The starting design is an antibody Fv modelled against a DUF4440 domain-containing protein from Pseudomonas.

Target sequence: MQSGEPQQVAALYSDDAILLPTLSSKPRLTAESRIDYFKGFLSKQPSGVLNTYHVTQGCNMVNLSGLYTFTFARTGEKVPARYSFTYRLDAGHWLIHSHHSSLLPGS

Starting heavy and light chains: VH: EVQLQQSGADLVKPGASVKLSCTASGFSFILLIMHWVKQRPEQGLEWIGRIIPLSGRTKYDPKFQGKATITTDTSSNTAYLQLSSLTSEDTAVYYCASSFPLPWITQFYWGQGTSVTVSS VL: DIQMTQSPASLSASVGETVTITCRASGNIYNYLAWYQQKQGKSPQLLVYSASNRADGVPSRFSGSGSGTQYSLKINSLQPEDFGSYYCQHHLHNPLTFGGGTKLEIK

Backbone model:
Amino acid sequence: MQSGEPQQVAALYSDDAILLPTLSSKPRLTAESRIDYFKGFLSKQPSGVLNTYHVTQGCNMVNLSGLYTFTFARTGEKVPARYSFTYRLDAGHWLIHSHHSSLLPGS
Amino acid sequence: EVQLQQSGADLVKPGASVKLSCTASGFSFILLIMHWVKQRPEQGLEWIGRIIPLSGRTKYDPKFQGKATITTDTSSNTAYLQLSSLTSEDTAVYYCASSFPLPWITQFYWGQGTSVTVSS
Amino acid sequence: DIQMTQSPASLSASVGETVTITCRASGNIYNYLAWYQQKQGKSPQLLVYSASNRADGVPSRFSGSGSGTQYSLKINSLQPEDFGSYYCQHHLHNPLTFGGGTKLEIK
Repeated sequence: MQSGEPQQVAALYSDDAILLPTLSSKPRLTAESRIDYFKGFLSKQPSGVLNTYHVTQGCNMVNLSGLYTFTFARTGEKVPARYSFTYRLDAGHWLIHSHHSSLLPGS
Repeated sequence: EVQLQQSGADLVKPGASVKLSCTASGFSFILLIMHWVKQRPEQGLEWIGRIIPLSGRTKYDPKFQGKATITTDTSSNTAYLQLSSLTSEDTAVYYCASSFPLPWITQFYWGQGTSVTVSS
Repeated sequence: DIQMTQSPASLSASVGETVTITCRASGNIYNYLAWYQQKQGKSPQLLVYSASNRADGVPSRFSGSGSGTQYSLKINSLQPEDFGSYYCQHHLHNPLTFGGGTKLEIK
């Protein structure tokens, strides 16, 4: 799946970004660690929807928080989860500075 | 909650150009990917291309290279589609649509469409 | 590029009947497939995303299925409001091409 290359997904994140992913207990604090996470995640061929979303916009930051559900094509497994993204404006580019995703309780 | 409002109908002459607009509200424009879709009378939907508003980066279906130009103005939350060298084949309804910049999120939100008629 | 072949191009059916519309992709699209309904003079409306997930507010008589290159939309017990045009679209990679459409008419 060419559009899902781990490096291309990781490039959406700032160099100092914090990824707290749903499917790993390990925080991903470097580009290399985020690429490693996305190699595994994308290999499962995920797809999904934002079920809800709430946007808070500041001067150089935007927070997007809510619920999303992702489905893995290889297994049919559905993962309902909570998310929070904080985007930061870095040298003219909006990049993800913080991404927290966790399982919905009782799921 | 994402709402896309498109410009009104256009009647244009062959050989001219037209520029269509699509203004987003109900979500942060910088977090959207903006798409354009063509539908000729009695025909199906054709994806034209998309733009990432912050960077200005575009992708087009090869059929529309040289015909369509997609731009944005982030200060007005507006995406544009310019069509050049118009012919009767360009008579269609043009939709804008938006998606999210996460590769696993596949939702589209649609505008109401803009009719363009090229009269010879 | 992925090409989508949708069949049938047109279909006549009566209220209460069950119909099936199919899409074939020219390569594996890994369930990155959406189904839309379009009423005359209106924009497309999402029915199904990720091949099998009904969008919010879509009646349960609509169901999507399939995997790989073969996908279907089934409409059980047709209602008067179900007549219109139906399209599939893949979301694997650009260009995000559509099927040719199916016009569903009252018999």

Numbering is sequential along each chain. Heavy CDR-H3 lies along the target strand around Gly48, making backbone hydrogen bonds, while heavy Trp104 reaches target Val9, Phe38 and Phe41 on the helices. CDR-H1 covers the sheet around target Tyr53, Val55 and Val62, and CDR-H2 meets Trp94. The light chain flanks target Gln45 to Val49. All structures and binding outcomes here are computational estimates, and none has been measured.

## Mutant 1: heavy 102

Heavy p.Leu102Arg is predicted to bind far more weakly. The CDR-H3 leucine packs against target Phe85, but with arginine the complex cannot be modelled reliably. Burying a charge in this hydrophobic spot is probably costly.

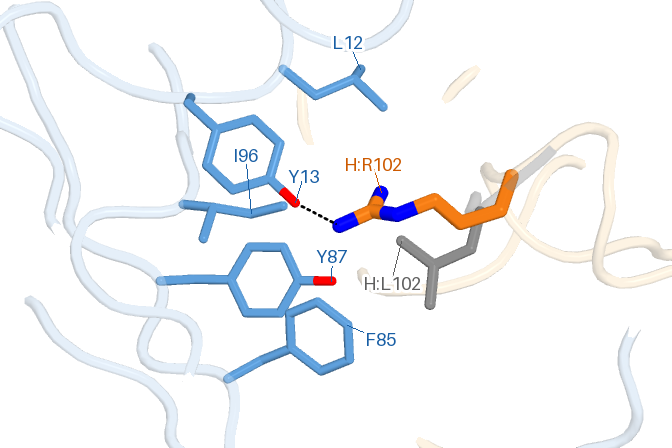
Heavy p.Leu102Arg near target Phe85, Tyr87 and Ile96, with the old side chain gray, the new one orange and target residues blue. The close-ups each come from a single predicted structure, whose polar contacts are dashed; the text follows the consensus of the predictions, so the two can differ.

## Mutant 2: heavy 27 and 28

With heavy p.Phe27Leu and p.Ser28Val, predicted binding is essentially unchanged. In CDR-H1, Leu27 keeps target Tyr53 and Val55 but loses Leu64. Val28 settles against target Gln57 and Val62, which serine only grazes, without net benefit.

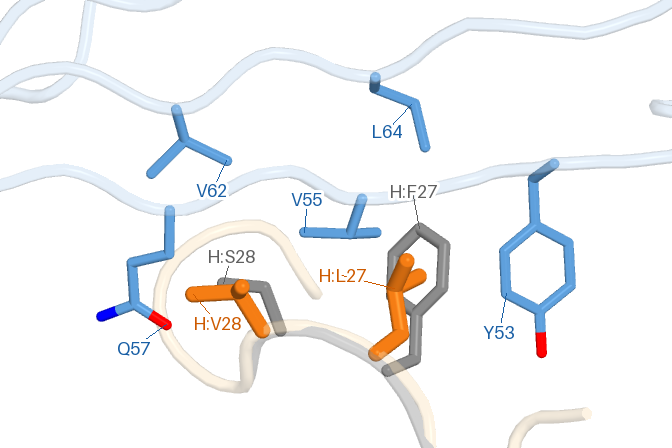
Heavy p.Phe27Leu and p.Ser28Val beside target Tyr53, Val55, Gln57, Val62 and Leu64.

## Mutant 3: heavy 27

Heavy p.Phe27Leu alone also leaves predicted binding about level. Position 27 again gives up target Leu64, which heavy Leu31 now picks up. The ring seems dispensable, and Val28 was apparently not masking a penalty.

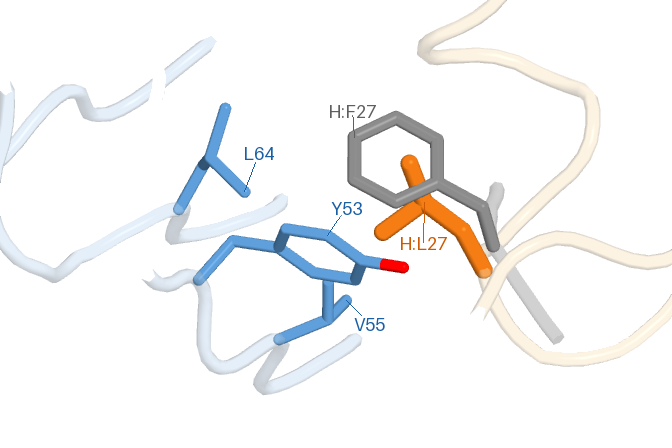
Heavy p.Phe27Leu beside target Tyr53, Val55 and Leu64.

## Mutant 4: heavy 102

Heavy p.Leu102Ile is predicted to improve binding and becomes the running best. Both isomers contact target Phe85, but neighbouring heavy Pro101 now packs against target Tyr87 and hydrogen-bonds to it through its backbone. The β-branched side chain may seat the loop better while keeping the site hydrophobic.

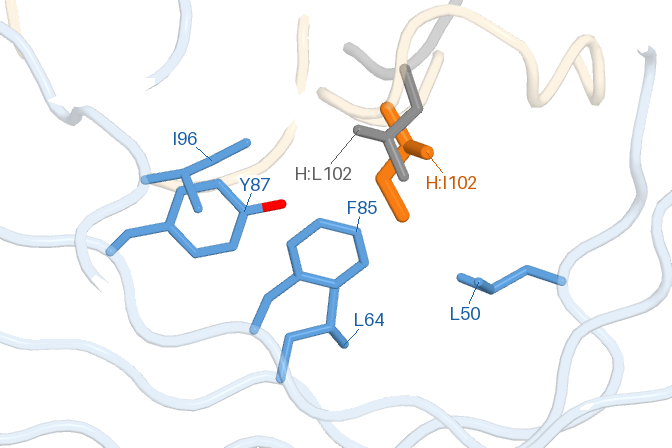
Heavy p.Leu102Ile among target Leu50, Leu64, Phe85, Tyr87 and Ile96.

## Mutant 5: heavy 105 and 107

The modelled interaction gets weaker with heavy p.Ile105Met and p.Gln107Thr. Methionine keeps isoleucine's contacts with target Gly48 to Leu50 and adds Tyr68. Threonine loses glutamine's packing on target Val49 and its hydrogen bond to the Leu50 backbone. Heavy Trp104 also loses its backbone bond to target Gly48. Either mutation could be loosening CDR-H3 from the strand.

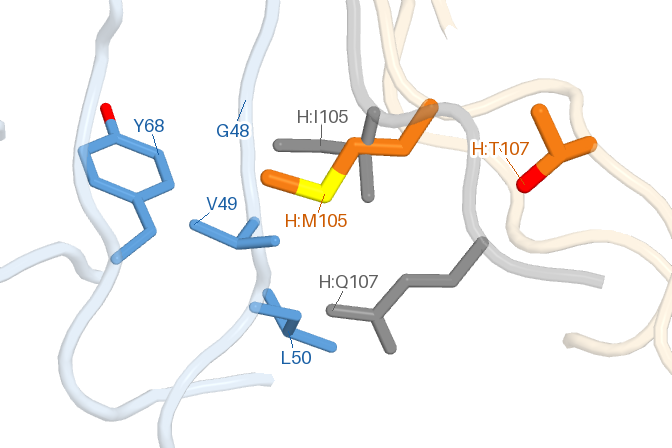
Heavy p.Ile105Met and p.Gln107Thr along target Gly48, Val49, Leu50 and Tyr68.

## Mutant 6: heavy 100

Heavy p.Phe100Pro makes little difference to predicted binding. Both residues rest against target Leu50, so a small nonpolar ring appears sufficient at this end of CDR-H3.

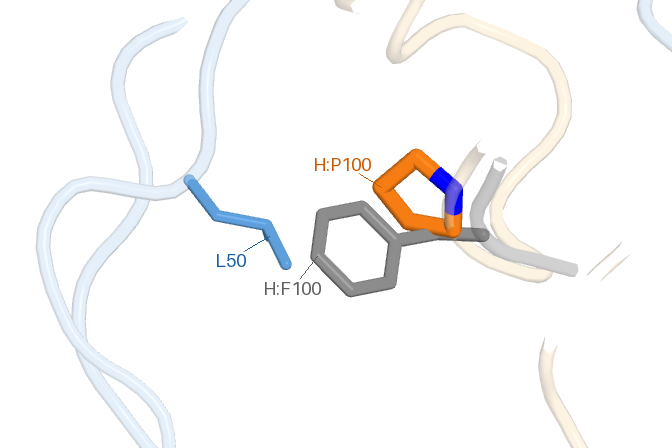
Heavy p.Phe100Pro beside target Leu50.

## Mutant 7: heavy 54

Predicted binding holds steady with heavy p.Leu54Met. Methionine takes over leucine's CDR-H2 contact with target Trp94, as one might expect from a hydrophobic side chain of similar size.

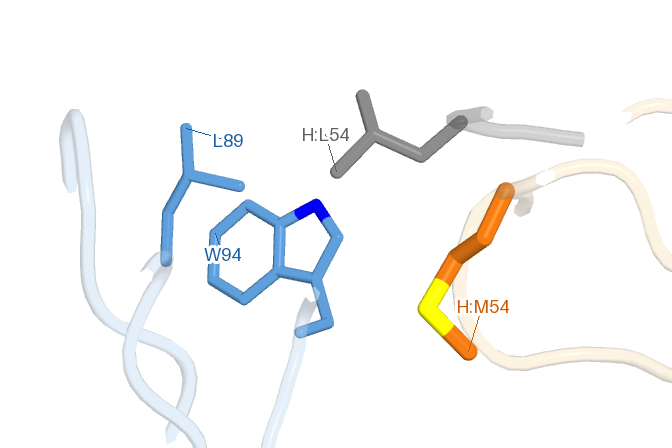
Heavy p.Leu54Met near target Leu89 and Trp94.

## Mutant 8: heavy 31 and 105

Together, heavy p.Leu31Gln and p.Ile105Gln are predicted to impair binding severely. Leu31 normally sits on target Val62 and Tyr87, and Ile105 on Gly48 to Leu50; the mutant yields no trustworthy placement. Polar amides probably suit these greasy surfaces poorly, though the two effects cannot be separated.

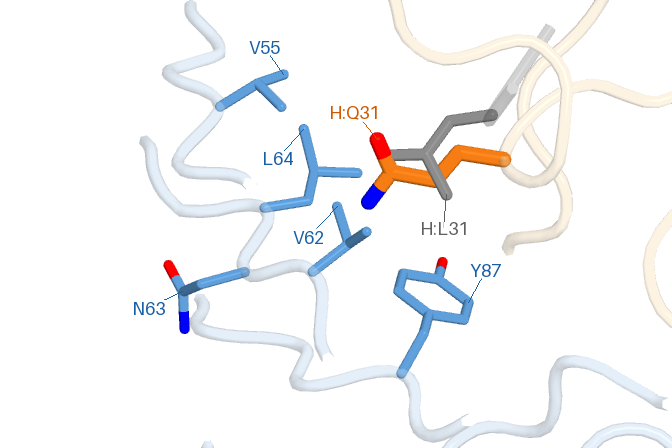
Heavy p.Leu31Gln near target Val55, Val62, Leu64 and Tyr87.

## Mutant 9: heavy 104

Heavy p.Trp104Phe is predicted to bind more tightly and joins Ile102 in the running best. Tryptophan contacts target Phe38, Phe41, Ser47 and His99. Phenylalanine keeps the first two and adds Val9, Leu42, Pro46 and Phe70. Its backbone still pairs with target Gly48 and gains a hydrogen bond to Gln2. The smaller, wholly nonpolar ring seems to fit this hydrophobic pocket better.

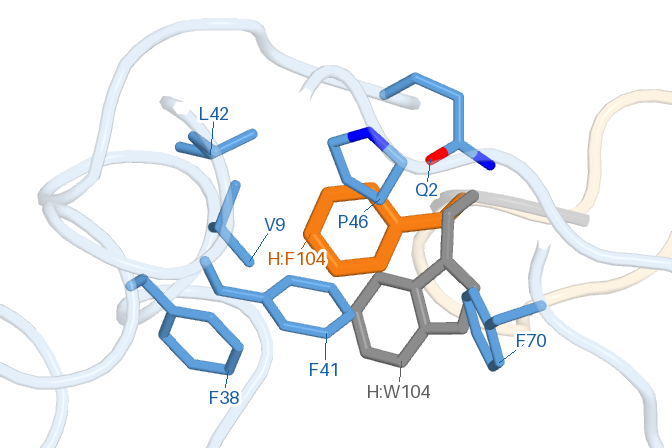
Heavy p.Trp104Phe among target Gln2, Val9, Phe38, Phe41, Leu42, Pro46 and Phe70.

## Mutant 10: heavy 27

In this new background, heavy p.Phe27Leu again leaves predicted binding about the same. Phenylalanine contacts target Tyr53 and Leu64, whereas leucine contacts Val55. This part of the sheet seems to accommodate either shape.

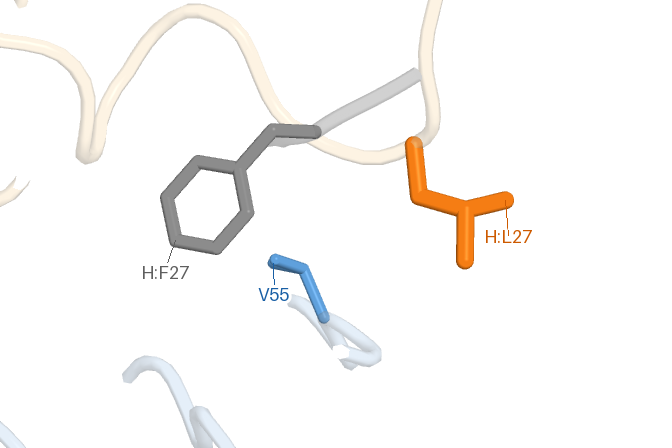
Heavy p.Phe27Leu near target Val55, with the old binder laid onto the new pose.

## Mutant 11: heavy 30

Heavy p.Ile30Leu has no appreciable effect on predicted binding. Isoleucine leans on target Gln57, while leucine finds no consistent partner, suggesting that this CDR-H1 contact contributes little.

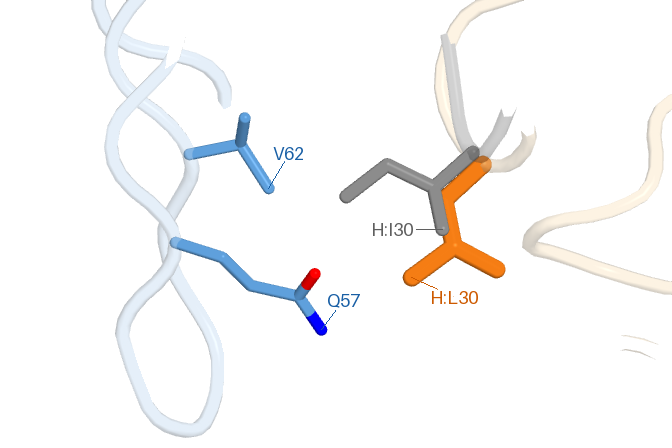
Heavy p.Ile30Leu near target Gln57 and Val62.

## Mutant 12: light 31 and 91

With light p.Asn31Tyr and p.His91Asn, predicted binding is improved, and both pass into the running best. In CDR-L1, Asn31 has no stable contact, whereas tyrosine reaches target Gln45 and Pro46 and hydrogen-bonds to the Pro46 backbone. Position 91, in CDR-L3, only brushes target Gln2 either way. Tyrosine is the likelier contributor, but neither mutation is tested alone.

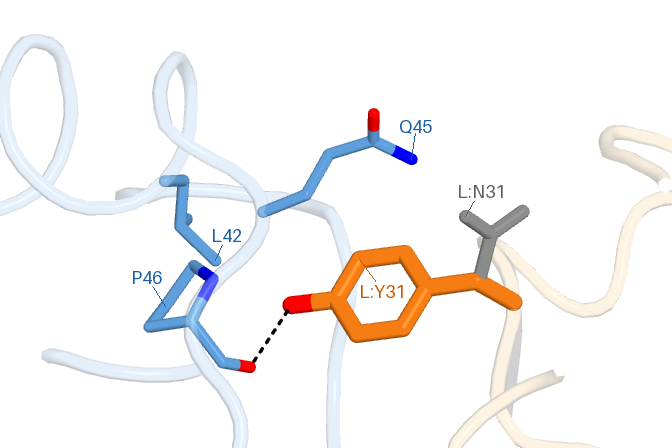
Light p.Asn31Tyr beside target Leu42, Gln45 and Pro46.

## Mutant 13: heavy 54

Heavy p.Leu54Ala reduces predicted binding. Leucine now spans target Val62 and Trp94, while alanine reaches only Trp94. Backbone hydrogen bonds from heavy Glu1 and Gly26 to target Tyr53 also disappear. Since methionine is tolerated, hydrophobic bulk probably matters more here than exact shape.

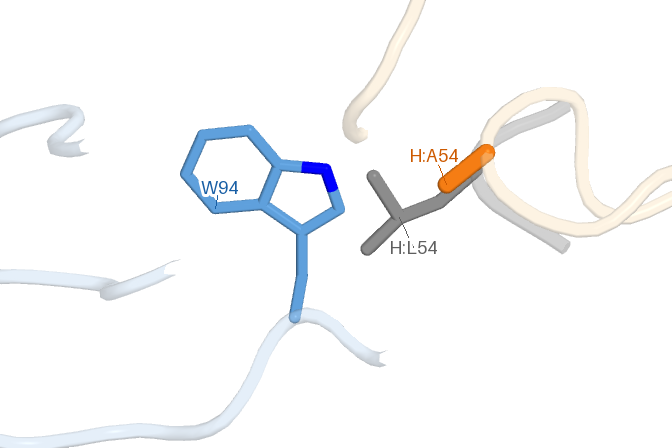
Heavy p.Leu54Ala beside target Trp94, with the old binder laid onto the new pose.

## Mutant 14: light 32

Light p.Tyr32Thr is predicted to bind more weakly. This CDR-L1 tyrosine lies against target Gln2 and Ser3 and hydrogen-bonds to the Ser3 backbone; threonine makes no lasting contact. Heavy Phe104 and Ile105 also lose their bonds to target Gln2, so the tyrosine may hold the target's N-terminus against CDR-H3.

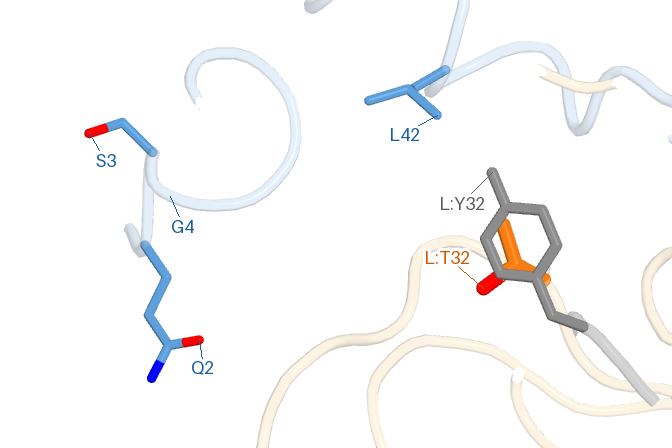
Light p.Tyr32Thr near target Gln2, Ser3, Gly4 and Leu42.

## Mutant 15: heavy 107

The modelled interaction gets much weaker with heavy p.Gln107Asn. Yet asparagine keeps glutamine's contact with target Val49 and adds a hydrogen bond to the Leu50 backbone. Elsewhere, heavy Phe104 and Thr106 let go of target Gln2, and heavy Arg57 loses its bond to target Gly92. The shorter side chain may shift the loop, but the contacts do not readily explain so large a drop.

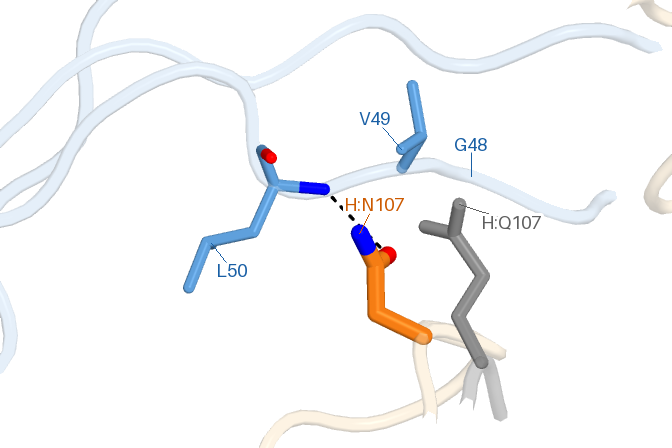
Heavy p.Gln107Asn along target Gly48, Val49 and Leu50.

## Mutant 16: heavy 103

Heavy p.Pro103Met is predicted to impair binding. Proline nestles against target Leu12, Phe85 and Ile96, whereas methionine turns to Val9 and Leu42. Heavy Phe104 loses its contact with target Val9 and its bond to Gln2. The longer side chain may crowd its neighbour, and the loop probably misses proline's rigidity.

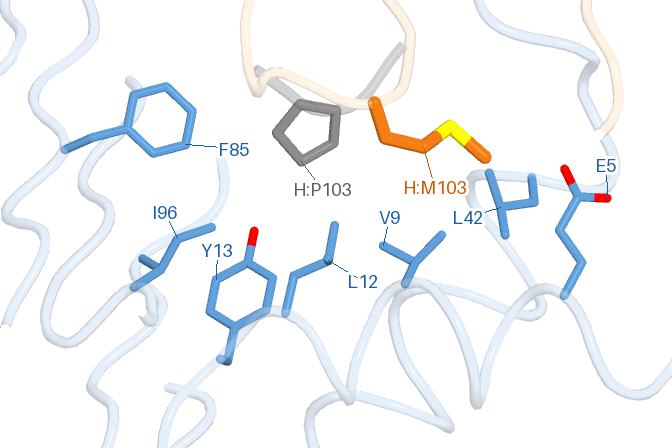
Heavy p.Pro103Met among target Val9, Leu12, Leu42, Phe85 and Ile96.

## Mutant 17: heavy 104 and light 49

Predicted binding falls sharply with heavy p.Phe104His and light p.Tyr49Ser. Histidine stays in the pocket and paired with target Gly48, but loses Phe38, Phe70 and the bond to Gln2. In the light framework, serine trades tyrosine's packing on target Val49 for a hydrogen bond to Ser47. A polar ring in a hydrophobic pocket is a plausible cause, though either mutation may contribute.

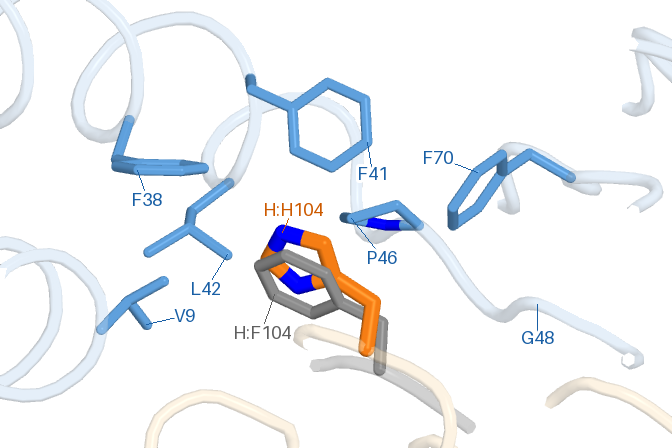
Heavy p.Phe104His among target Val9, Phe38, Phe41, Leu42, Pro46 and Phe70.

## Mutant 18: heavy 105

Heavy p.Ile105Leu is predicted to bind far more weakly. Leucine retains target Gln2, Gly48 and Leu50 but exchanges Tyr68 for Val49. Heavy Gln107 loses target Val49, and light Tyr30 and Tyr31 lose their hydrogen bonds to target Glu5 and Pro46. Isoleucine's β-branch may keep the loop suited to strand pairing, which would also fit the methionine and glutamine double mutants.

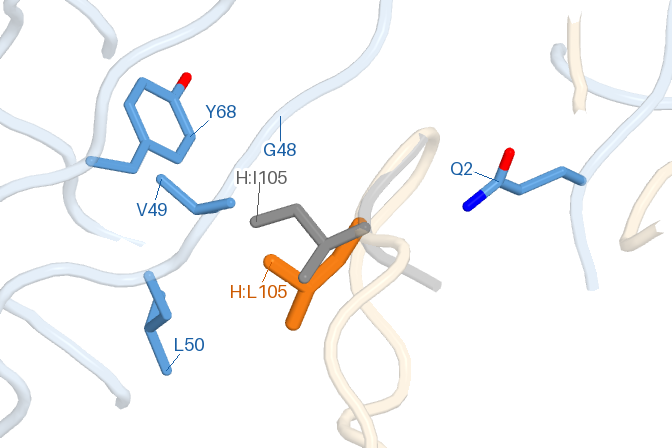
Heavy p.Ile105Leu beside target Gln2, Gly48, Val49, Leu50 and Tyr68.

## What the predictions favor

The best design overall is mutant 12, carrying heavy p.Leu102Ile and p.Trp104Phe with light p.Asn31Tyr and p.His91Asn. It is predicted to bind much more tightly than the start, and its interface is modelled with confidence.

Final heavy and light chains: VH: EVQLQQSGADLVKPGASVKLSCTASGFSFILLIMHWVKQRPEQGLEWIGRIIPLSGRTKYDPKFQGKATITTDTSSNTAYLQLSSLTSEDTAVYYCASSFPIPFITQFYWGQGTSVTVSS VL: DIQMTQSPASLSASVGETVTITCRASGNIYYYLAWYQQKQGKSPQLLVYSASNRADGVPSRFSGSGSGTQYSLKINSLQPEDFGSYYCQHNLHNPLTFGGGTKLEIK

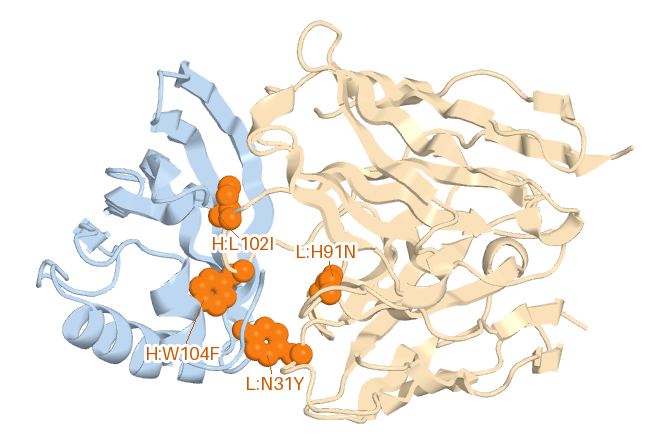
The final complex, with the target pale blue, the binder pale orange and side chains that differ from the start as orange spheres.

The predictions favor a precisely shaped, hydrophobic CDR-H3 tip. That means heavy Ile102 against target Leu50, Leu64 and Phe85, a compact Pro103, Phe104 in the pocket lined by target Phe38, Phe41 and Phe70, and Ile105 on the Gly48 strand, with glutamine kept at heavy 107.

Around this core, they favor a sizeable hydrophobic residue at heavy 54 against target Trp94, and probably a nonpolar one at heavy 31. Tyrosine at light 32, and probably at light 31, supplies both packing and a hydrogen bond to the target backbone. Heavy 27, 28, 30 and 100 tolerate the nonpolar replacements tried.

The changes to avoid are charged or polar side chains at the CDR-H3 tip, shortening heavy 54, heavy 107 or light 32, and assuming that a conservative swap is harmless: leucine and isoleucine are not interchangeable at heavy 102 or 105 in these models.